Biochemist: The site on yeast tubulin-specific chaperone A is a helical surface where arginines and lysines are interspersed with leucines. How does a nanobody satisfy those charges while covering the greasy parts between them?

The target sequence: MAPSKLDIKVKALQRLLREKTYYAKELDKQQKHLDSMKAGEGDEYEIKKQSELVAESKRMIPELEKKIETHKMELRKILDEYKGDENTELARRLI

The starting nanobody: QVQLVESGGGLVQAGASLRLSCAASGSIDDDSLYLLGWYRQAPGKQRELVAAILSGDVGINYADSVKGRFTISRDRAKNMVYLQMNSLKPEDTAVYYCNFLDLSDDGNDDSWGQGTQVTVSS

Predicted starting complex, target first:
């Protein structure tokens, strides 16, 4: 049986949410590492490199948030038109 | 596996306040994707979202019908979730459920409490 349009969109949104959680966690780790280097005797070149990693991670989160909002809007449209027998509870929790 | 126990429901008059509590037992991985919050079900109606926290308290969603009146909060040290309900209306009458939904993989793991009755008389 092929997955439904509803199921496909729910899973796509979940994947984006998991990805955002991953990058938020990585940013936290990268920031703590940077703070540790600045508090210690960290090399200035290595501090600059770590700062660039933190900046790149910070850029990724707003991009993911935009994708997440687009997918939420698409899922809302599916739910508004939905006439099938599938359980829509999970979908409604995510929007 | 997370277990949830609600308390704080009761019978109150319109305009009153109640605070619901949910004790969570078991491990919640703060690094995972999950929803933790409150749902309610009135007789003859489908269960609906009231308020939920997305992982690590990063996002909070409220149903439109409760915005400005209800506040969800979490005490991580005590592993508690609260729902402060102010300016209660008869239409808030329902069984209120605490819910933990693990979204970290495709095999979503859904845990519900037993529910606590809230009745608001006019």
């Amino acid at each position: 049986m092929a997955p439904s349009k509803l199921d496909i969109k729910v899973k796509a949104l979940q994947r984006l949410l998991r990805e955002k959680t991953y990058y938020a966690k990585e940013l936290d780790k990268q920031q703590k590492h940077l703070d540790s280097m600045k508090a210690g005797e960290g090399d200035e070149y290595e501090i600059k490199k770590q700062s660039e990693l933190v900046a790149e991670s910070k850029r990724m989160i707003p991009e993911l948030e935009k994708k997440i909002e687009t997918h939420k809007m698409e899922l809302r449209k599916i739910l508004d038109e939905y006439k099938g027998d599938e359980n829509t509870e999970l979908a409604r929790r995510l929007i | 596996q997370v277990q949830l126990v609600e308390s704080g429901g009761g019978l109150v008059q319109a305009g009153a306040s109640l605070r619901l509590s949910c004790a969570a037992s078991g491990s919640i991985d703060d690094d995972s994707l999950y929803l933790l919050g409150w749902y309610r079900q009135a007789p003859g109606k489908q269960r609906e979202l009231v308020a939920a926290i997305l992982s690590g308290d990063v996002g909070i969603n409220y149903a439109d019908s409760v915005k400005g009146r209800f506040t969800i909060s979490r005490d991580r040290a005590k592993n508690m979730v609260y729902l402060q309900m102010n300016s209660l209306k008869p239409e808030d009458t329902a069984v209120y459920y605490c819910n933990f939904l693990d979204l970290s993989d495709d095999g979503n793991d859904d845990s519900w409490g037993q529910g606590t009755q809230v009745t608001v008389s006019s």

Structural biologist: Every structure and binding effect here is inferred by computation, not observed. Numbering is sequential along each chain, with no antibody scheme. Initially, the binder's D106 pairs with target R18, D110 with target R93, and R47 with target E89, while N108 hydrogen-bonds to target Q14. Its L33 lies against target L17 and R18, and its L35, Y39 and L101 against target R93. Each trial modifies the baseline, the best design so far.

Biochemist: In the first trial, is D29→N/D57→E/D110→E tolerated without loss of affinity?

Structural biologist: Yes, and predicted affinity even improves, so this becomes the baseline. E110 keeps the salt bridge to target R93, the longer E57 just reaches target K20, and position 29 remains out of contact. The unchanged D31 gains a salt bridge to target K25, which may help, though no single replacement can be credited.

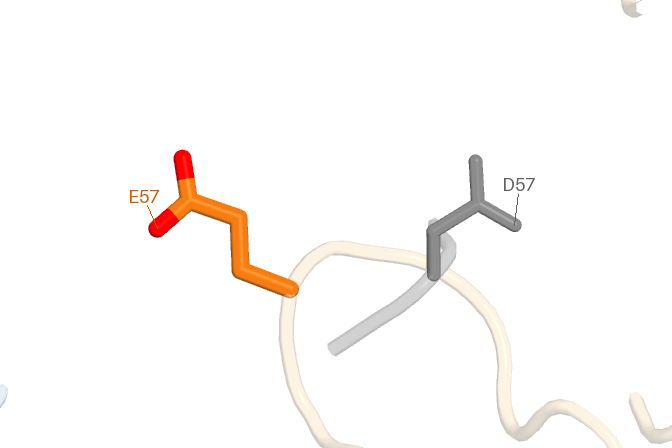
D57→E, with the old binder laid onto the new pose and no target residue near enough to draw; close-ups show old side chains in gray, new ones in orange and target residues in blue. Here and below, any dashes link polar atoms that lie close in one sampled model; a bond that most other predictions lack is treated as absent in the text.

Biochemist: True or false: S32→L/D106→E would cost the binder some binding.

Structural biologist: False; predicted binding is about the same, and the baseline stays. Position 32 only grazes target T21 either way. Glutamate at 106 keeps the charge but loses the salt bridge to target R18, so that pairing may be dispensable here.

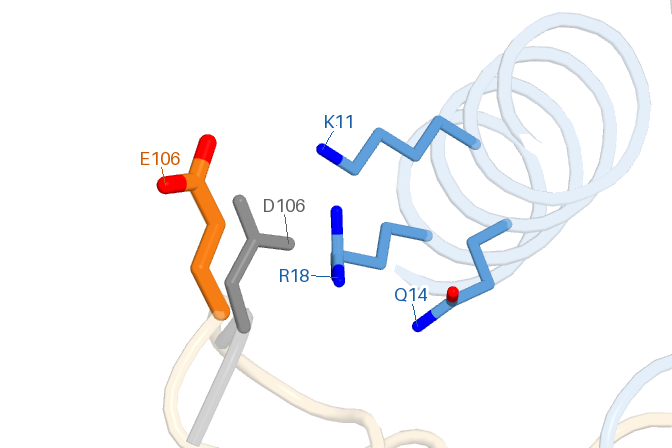
D106→E with target K11, Q14 and R18.

Biochemist: Is D31→G/L54→V/S104→V harmful or helpful?

Structural biologist: Very harmful, the predictions suggest, with no reliable placement of the binder. In the baseline, D31 pairs with target K25, L54 rests on target L17, and the backbone of S104 bonds to target R18. Glycine removes the charge, and β-branched valines could disturb both loops, but these effects cannot be separated.

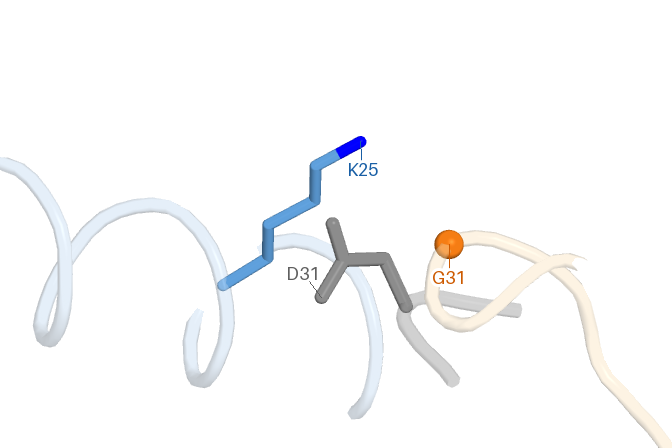
D31→G with target K25.

Biochemist: What is the net effect of D30→E/N108→G?

Structural biologist: A large predicted loss of binding, and no trustworthy pose. D30 has no steady contact, whereas N108 hydrogen-bonds to target Q14. Glycine gives up that amide and may loosen CDR3, making it the likelier culprit.

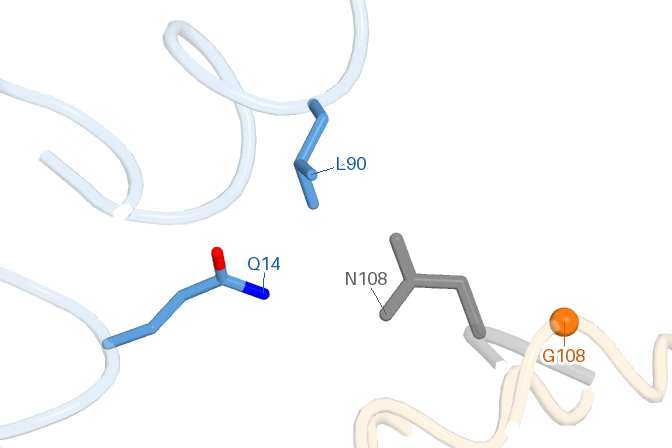
N108→G with target Q14 and L90.

Biochemist: Would you expect D31→M/L35→Y/L54→E to destabilise the complex?

Structural biologist: Yes, it is likely destabilised severely, and its geometry is uncertain. Methionine cannot replace the ion pair with target K25, tyrosine adds bulk where leucine meets target R93, and glutamate puts charge where leucine meets target L17. Any of these could matter.

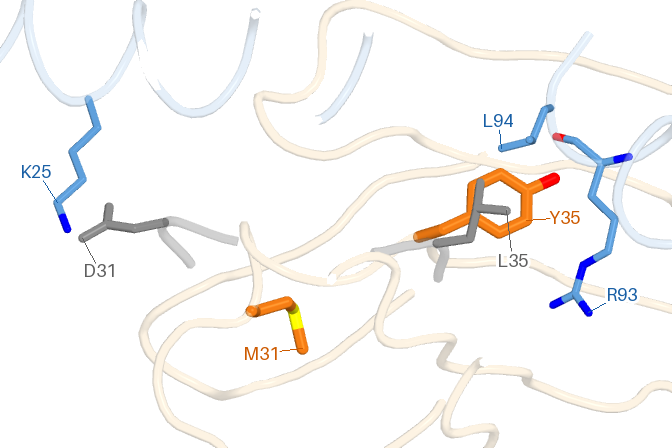
D31→M/L35→Y laid onto the earlier pose, with target K25, R93 and L94.

Biochemist: Is N61→L/L101→V tolerated?

Structural biologist: No, predicted affinity falls sharply, and no dependable pose emerges. N61 skims target R92, R93 and I95, while L101 sits against R93. Losing a polar group on one side of that arginine and shortening a side chain on another might spoil its fit.

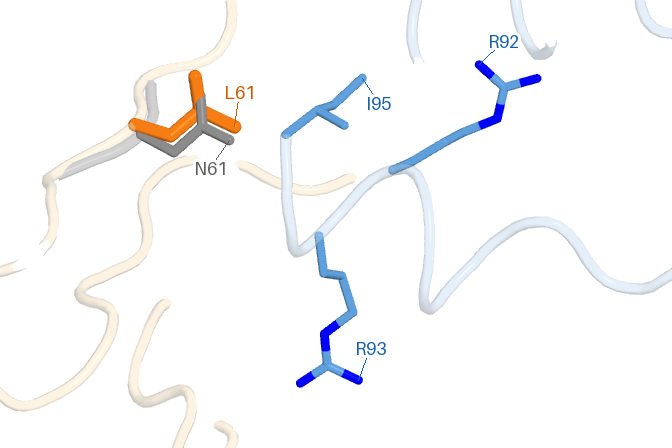
N61→L laid onto the earlier pose, with target R92, R93 and I95.

Biochemist: True or false: A52→G/G59→L would weaken binding.

Structural biologist: False; it gains predicted binding and becomes the baseline. Neither position had a steady contact. Now G52 lightly meets target R93, and L59 brushes target R93, L94 and I95. The arginine changes partners, losing its packing with the binder's Y39 and L101 and its hydrogen bond to N99, but gaining L49 and a bond to the backbone of L36. The binder's L103 also settles against target L90. Removing a methyl group plausibly makes room for R93, while leucine suits the nonpolar end of the target.

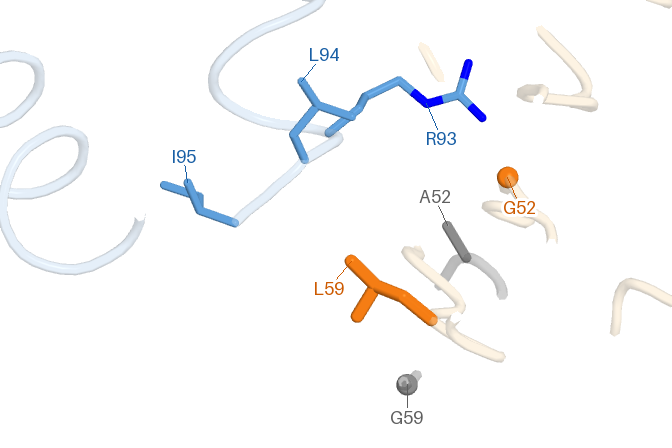
G59→L/A52→G with target R93, L94 and I95.

Biochemist: Does L103→I/S104→L/N108→Q help or harm?

Structural biologist: It does great harm in the prediction. I103 keeps the backbone bond to target R18 and the packing with L90, adding packing with Q14. L104, like the serine, only skims R18, and Q108 loses a light contact with target Q14. However, the binder's D105 and D106 both let go of R18, and L36 loses its bond to target R93. Reshaping CDR3 seems to disturb contacts well beyond the replaced residues.

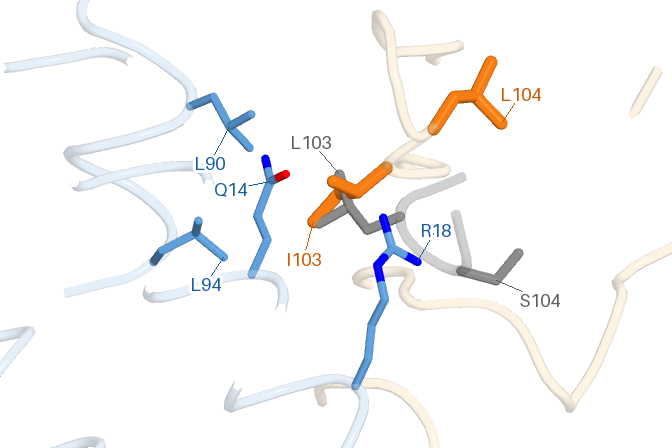
L103→I/S104→L with target Q14, R18, L90 and L94.

Biochemist: What does G56→P/V58→G do to binding overall?

Structural biologist: It gives a predicted net gain, and is carried forward. Neither old residue had a steady contact. Proline now lies against target T21, G58 stays clear, and the binder's E57 between them gains a salt bridge to target K72. A rigid proline and a pliable glycine may together shape the turn so that the glutamate faces the lysine.

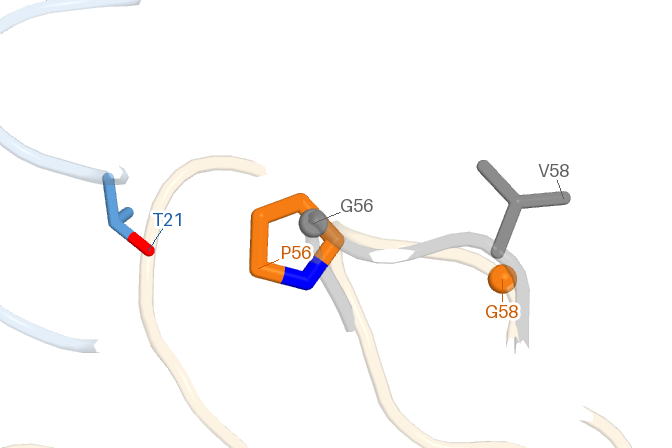
G56→P/V58→G with target T21.

Biochemist: Would you expect S32→D/Y34→F/L54→S to destabilise the complex?

Structural biologist: No, it is likely stabilised, and this is the new baseline. Serine 32 only grazed target T21, but aspartate forms a salt bridge with target K25. Position 34 makes no steady contact either way. S54 surrenders the leucine's packing on target L94 and just reaches R93, while the binder's L59 takes up L94 and its L49 meets target E89. A hydrophobic contact can apparently be spared when a neighbour covers the same patch.

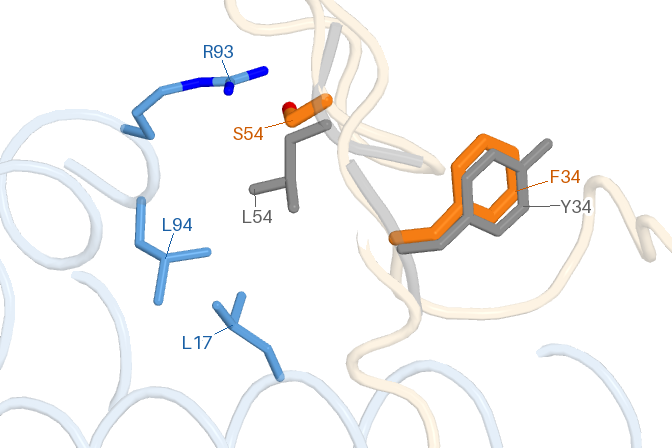
L54→S/Y34→F with target L17, R93 and L94.

Biochemist: Can the binder take D31→G/L35→Y/S54→W without losing affinity?

Structural biologist: No, much predicted affinity is lost. G31 swaps packing on target K25 for a backbone hydrogen bond, Y35 still lies against target R93, and W54 covers target R93 and L94. Yet R93 leaves the binder's L36 and L49 and returns to Y39 and N99. The aromatic rings may crowd it out of its favoured position, so added contact need not mean better fit.

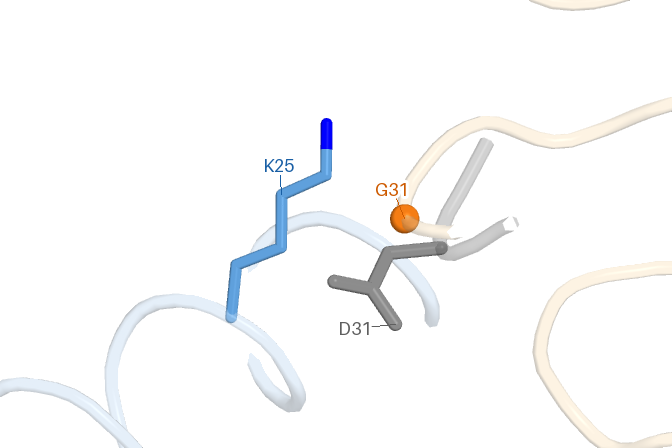
D31→G with target K25.

Biochemist: True or false: L36→F/G52→D would cost some binding.

Structural biologist: True, the predicted loss is large. D52 makes a salt bridge to target R93, which glycine only brushed, but position 36 loses its backbone bond to that arginine. The pose shifts, taking the binder's L59 off target L94 and I95 and its L49 off E89. The new ion pair seemingly cannot pay for that displacement.

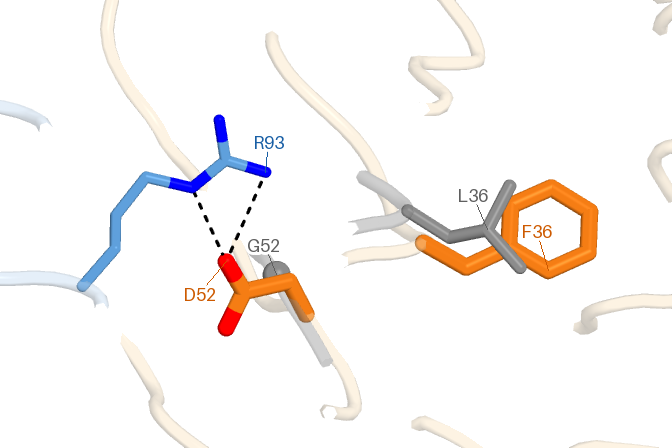
G52→D/L36→F with target R93.

Biochemist: Is G52→A/E57→D/L59→N helpful or harmful?

Structural biologist: Strongly harmful, by prediction. The shorter D57 loses the salt bridge to target K72, polar N59 abandons target L94 and I95, and A52 no longer meets target R93. That arginine again trades the backbone of the binder's L36 for Y39 and N99. This fits the idea that glycine leaves it room, though the other losses could explain the outcome too.

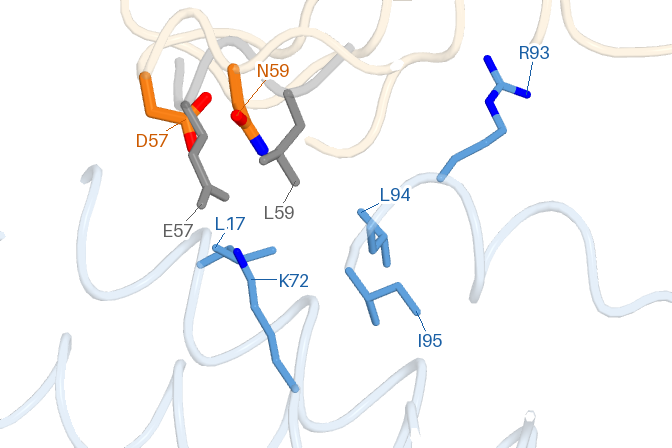
L59→N/E57→D with target L17, K72, R93, L94 and I95.

Biochemist: What is the net effect of D32→N/N108→I?

Structural biologist: A large net loss in modelled binding. The salt bridge from position 32 to target K25 becomes a neutral hydrogen bond, and isoleucine cannot keep the asparagine's bond to target Q14. The binder's E57 also ends up near target E69, where like charges would repel.

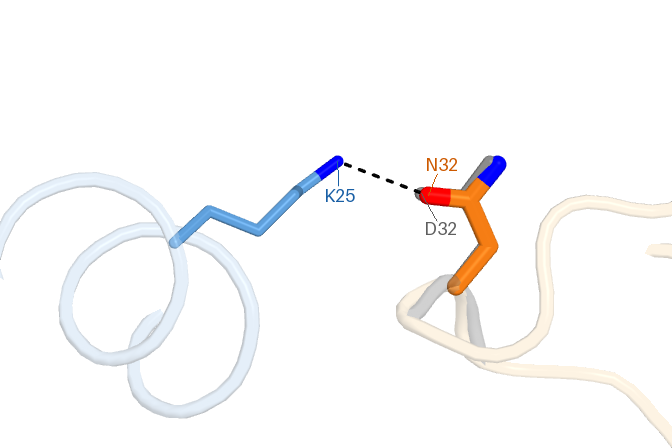
D32→N with target K25.

Biochemist: Would L33→Y/L35→T destabilise the complex?

Structural biologist: Yes, probably badly, and the binder cannot be placed with confidence. L33 fits against target L17 and R18, and L35 against target R93. Leucine suits both another leucine and an arginine's hydrocarbon stem. Tyrosine may be too large for the first spot, and threonine too short and polar for the second.

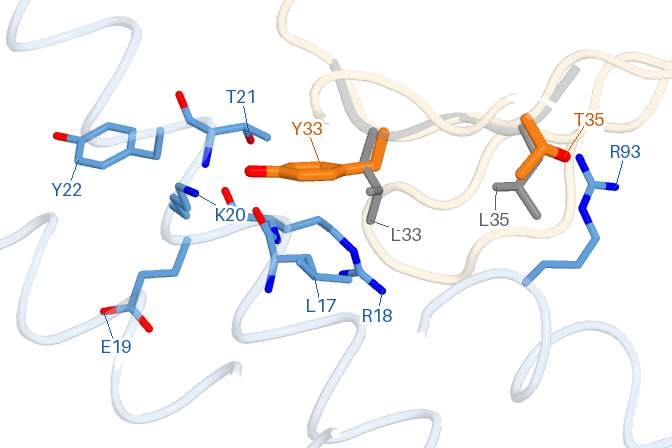
L33→Y/L35→T laid onto the earlier pose, with target L17, R18, E19, K20, T21, Y22 and R93.

Biochemist: Is L33→W/L59→V tolerated without loss of affinity?

Structural biologist: No, predicted affinity drops steeply, with no settled pose. Both replacements are hydrophobic, so shape is the suspect. Tryptophan may overfill the space by target L17 and R18, and valine may fall short of target L94 and I95.

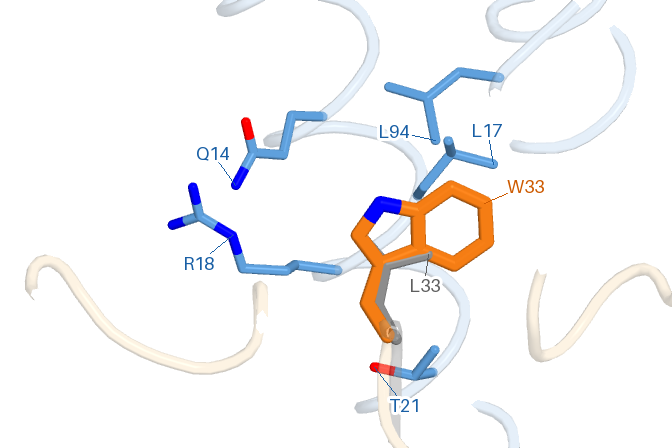
L33→W laid onto the earlier pose, with target Q14, L17, R18, T21 and L94.

Biochemist: True or false: L33→K/N108→L would reduce binding.

Structural biologist: True, predicted binding is far weaker and the pose unreliable. Lysine would bring positive charge to a spot beside target L17 and R18, while leucine removes the hydrogen bond from position 108 to target Q14. Both are plausible causes.

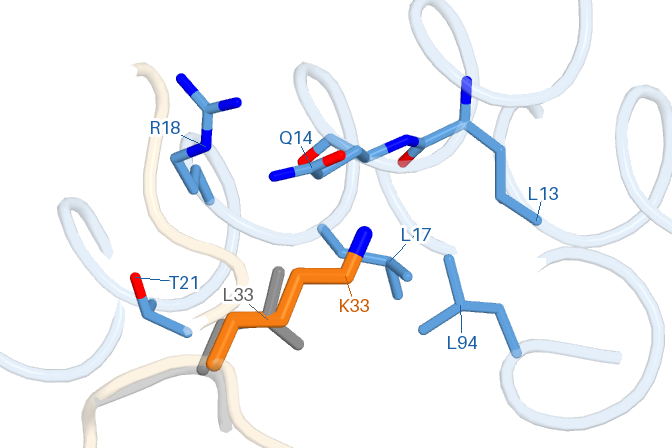
L33→K laid onto the earlier pose, with target L13, Q14, L17, R18, T21 and L94.

Biochemist: Is G52→D/I53→Q/D106→E harmful or helpful?

Structural biologist: Very harmful in the model, which finds no convincing placement. G52 and I53 both skirt target R93, and D106 pairs with target R18. Since D106→E appeared earlier with little overall effect, suspicion falls more on the CDR2 pair, especially on filling the space at 52.

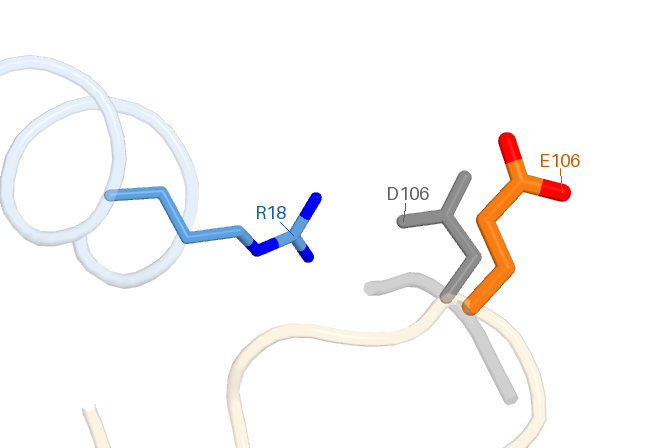
D106→E laid onto the earlier pose, with target R18.

Biochemist: What is the net effect of E57→W/N61→V?

Structural biologist: A large predicted loss. The baseline's E57 pairs with target K72, and its N61 lies against target R93. The variant docks differently, with W57 against target L53 and E56, hydrogen-bonding to the latter, and V61 against target Y22, Y23 and E26. These contacts probably reflect loss of the original fit more than a useful alternative.

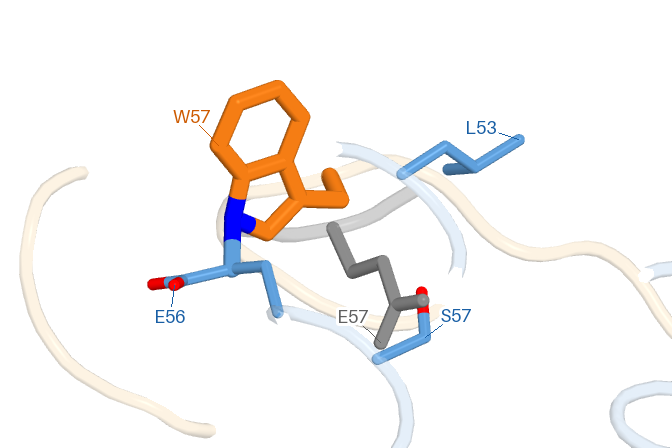
E57→W with target L53, E56 and S57, the old binder laid onto the new pose.

Biochemist: Which design comes out best overall?

Structural biologist: The baseline carrying D29→N/S32→D/Y34→F/A52→G/L54→S/G56→P/D57→E/V58→G/G59→L/D110→E. Its predicted binding is far better than the starting design's, and its interface is confidently modelled.

Its sequence: QVQLVESGGGLVQAGASLRLSCAASGSINDDDLFLLGWYRQAPGKQRELVAGISSPEGLINYADSVKGRFTISRDRAKNMVYLQMNSLKPEDTAVYYCNFLDLSDDGNDESWGQGTQVTVSS

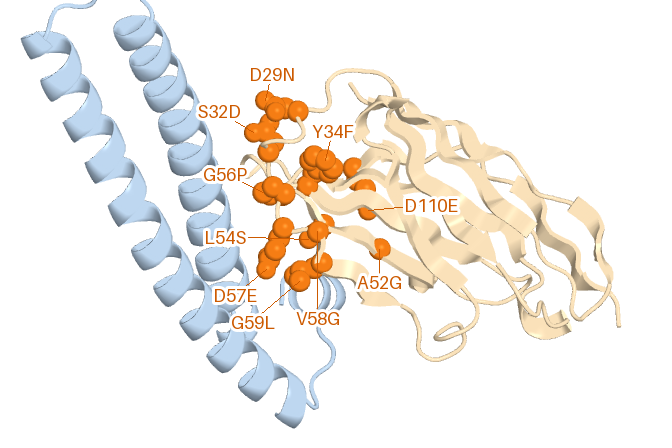
The whole final complex, with the target in pale blue, the binder in pale orange and side chains differing from the start as orange spheres.

Biochemist: So what does this target want from a binder?

Structural biologist: The predictions favour acids placed to reach its basic residues: D32 for target K25, with D31 alongside, E57 for target K72 and, less critically, D106 for target R18. They favour leucines at binder position 33 for target L17 and R18, at 59 for target L94 and I95, and at 103 for target Q14 and L90, with proline at 56 against target T21. The binder's N108 supplies an amide for target Q14. Target R93 is best accommodated by the binder's L35, Y39, L49 and N61 and the backbone of L36, with glycine at 52 and a small residue at 54.

They disfavour aromatic or positive side chains at 33, added bulk around target R93, shorter residues at 57 and 59, and loss of the asparagine at 108. Because the replacements always come in groups, each preference is an inference. Across the trials, a new contact tends to help when the binder stays well seated, and even a salt bridge can accompany a loss when it does not.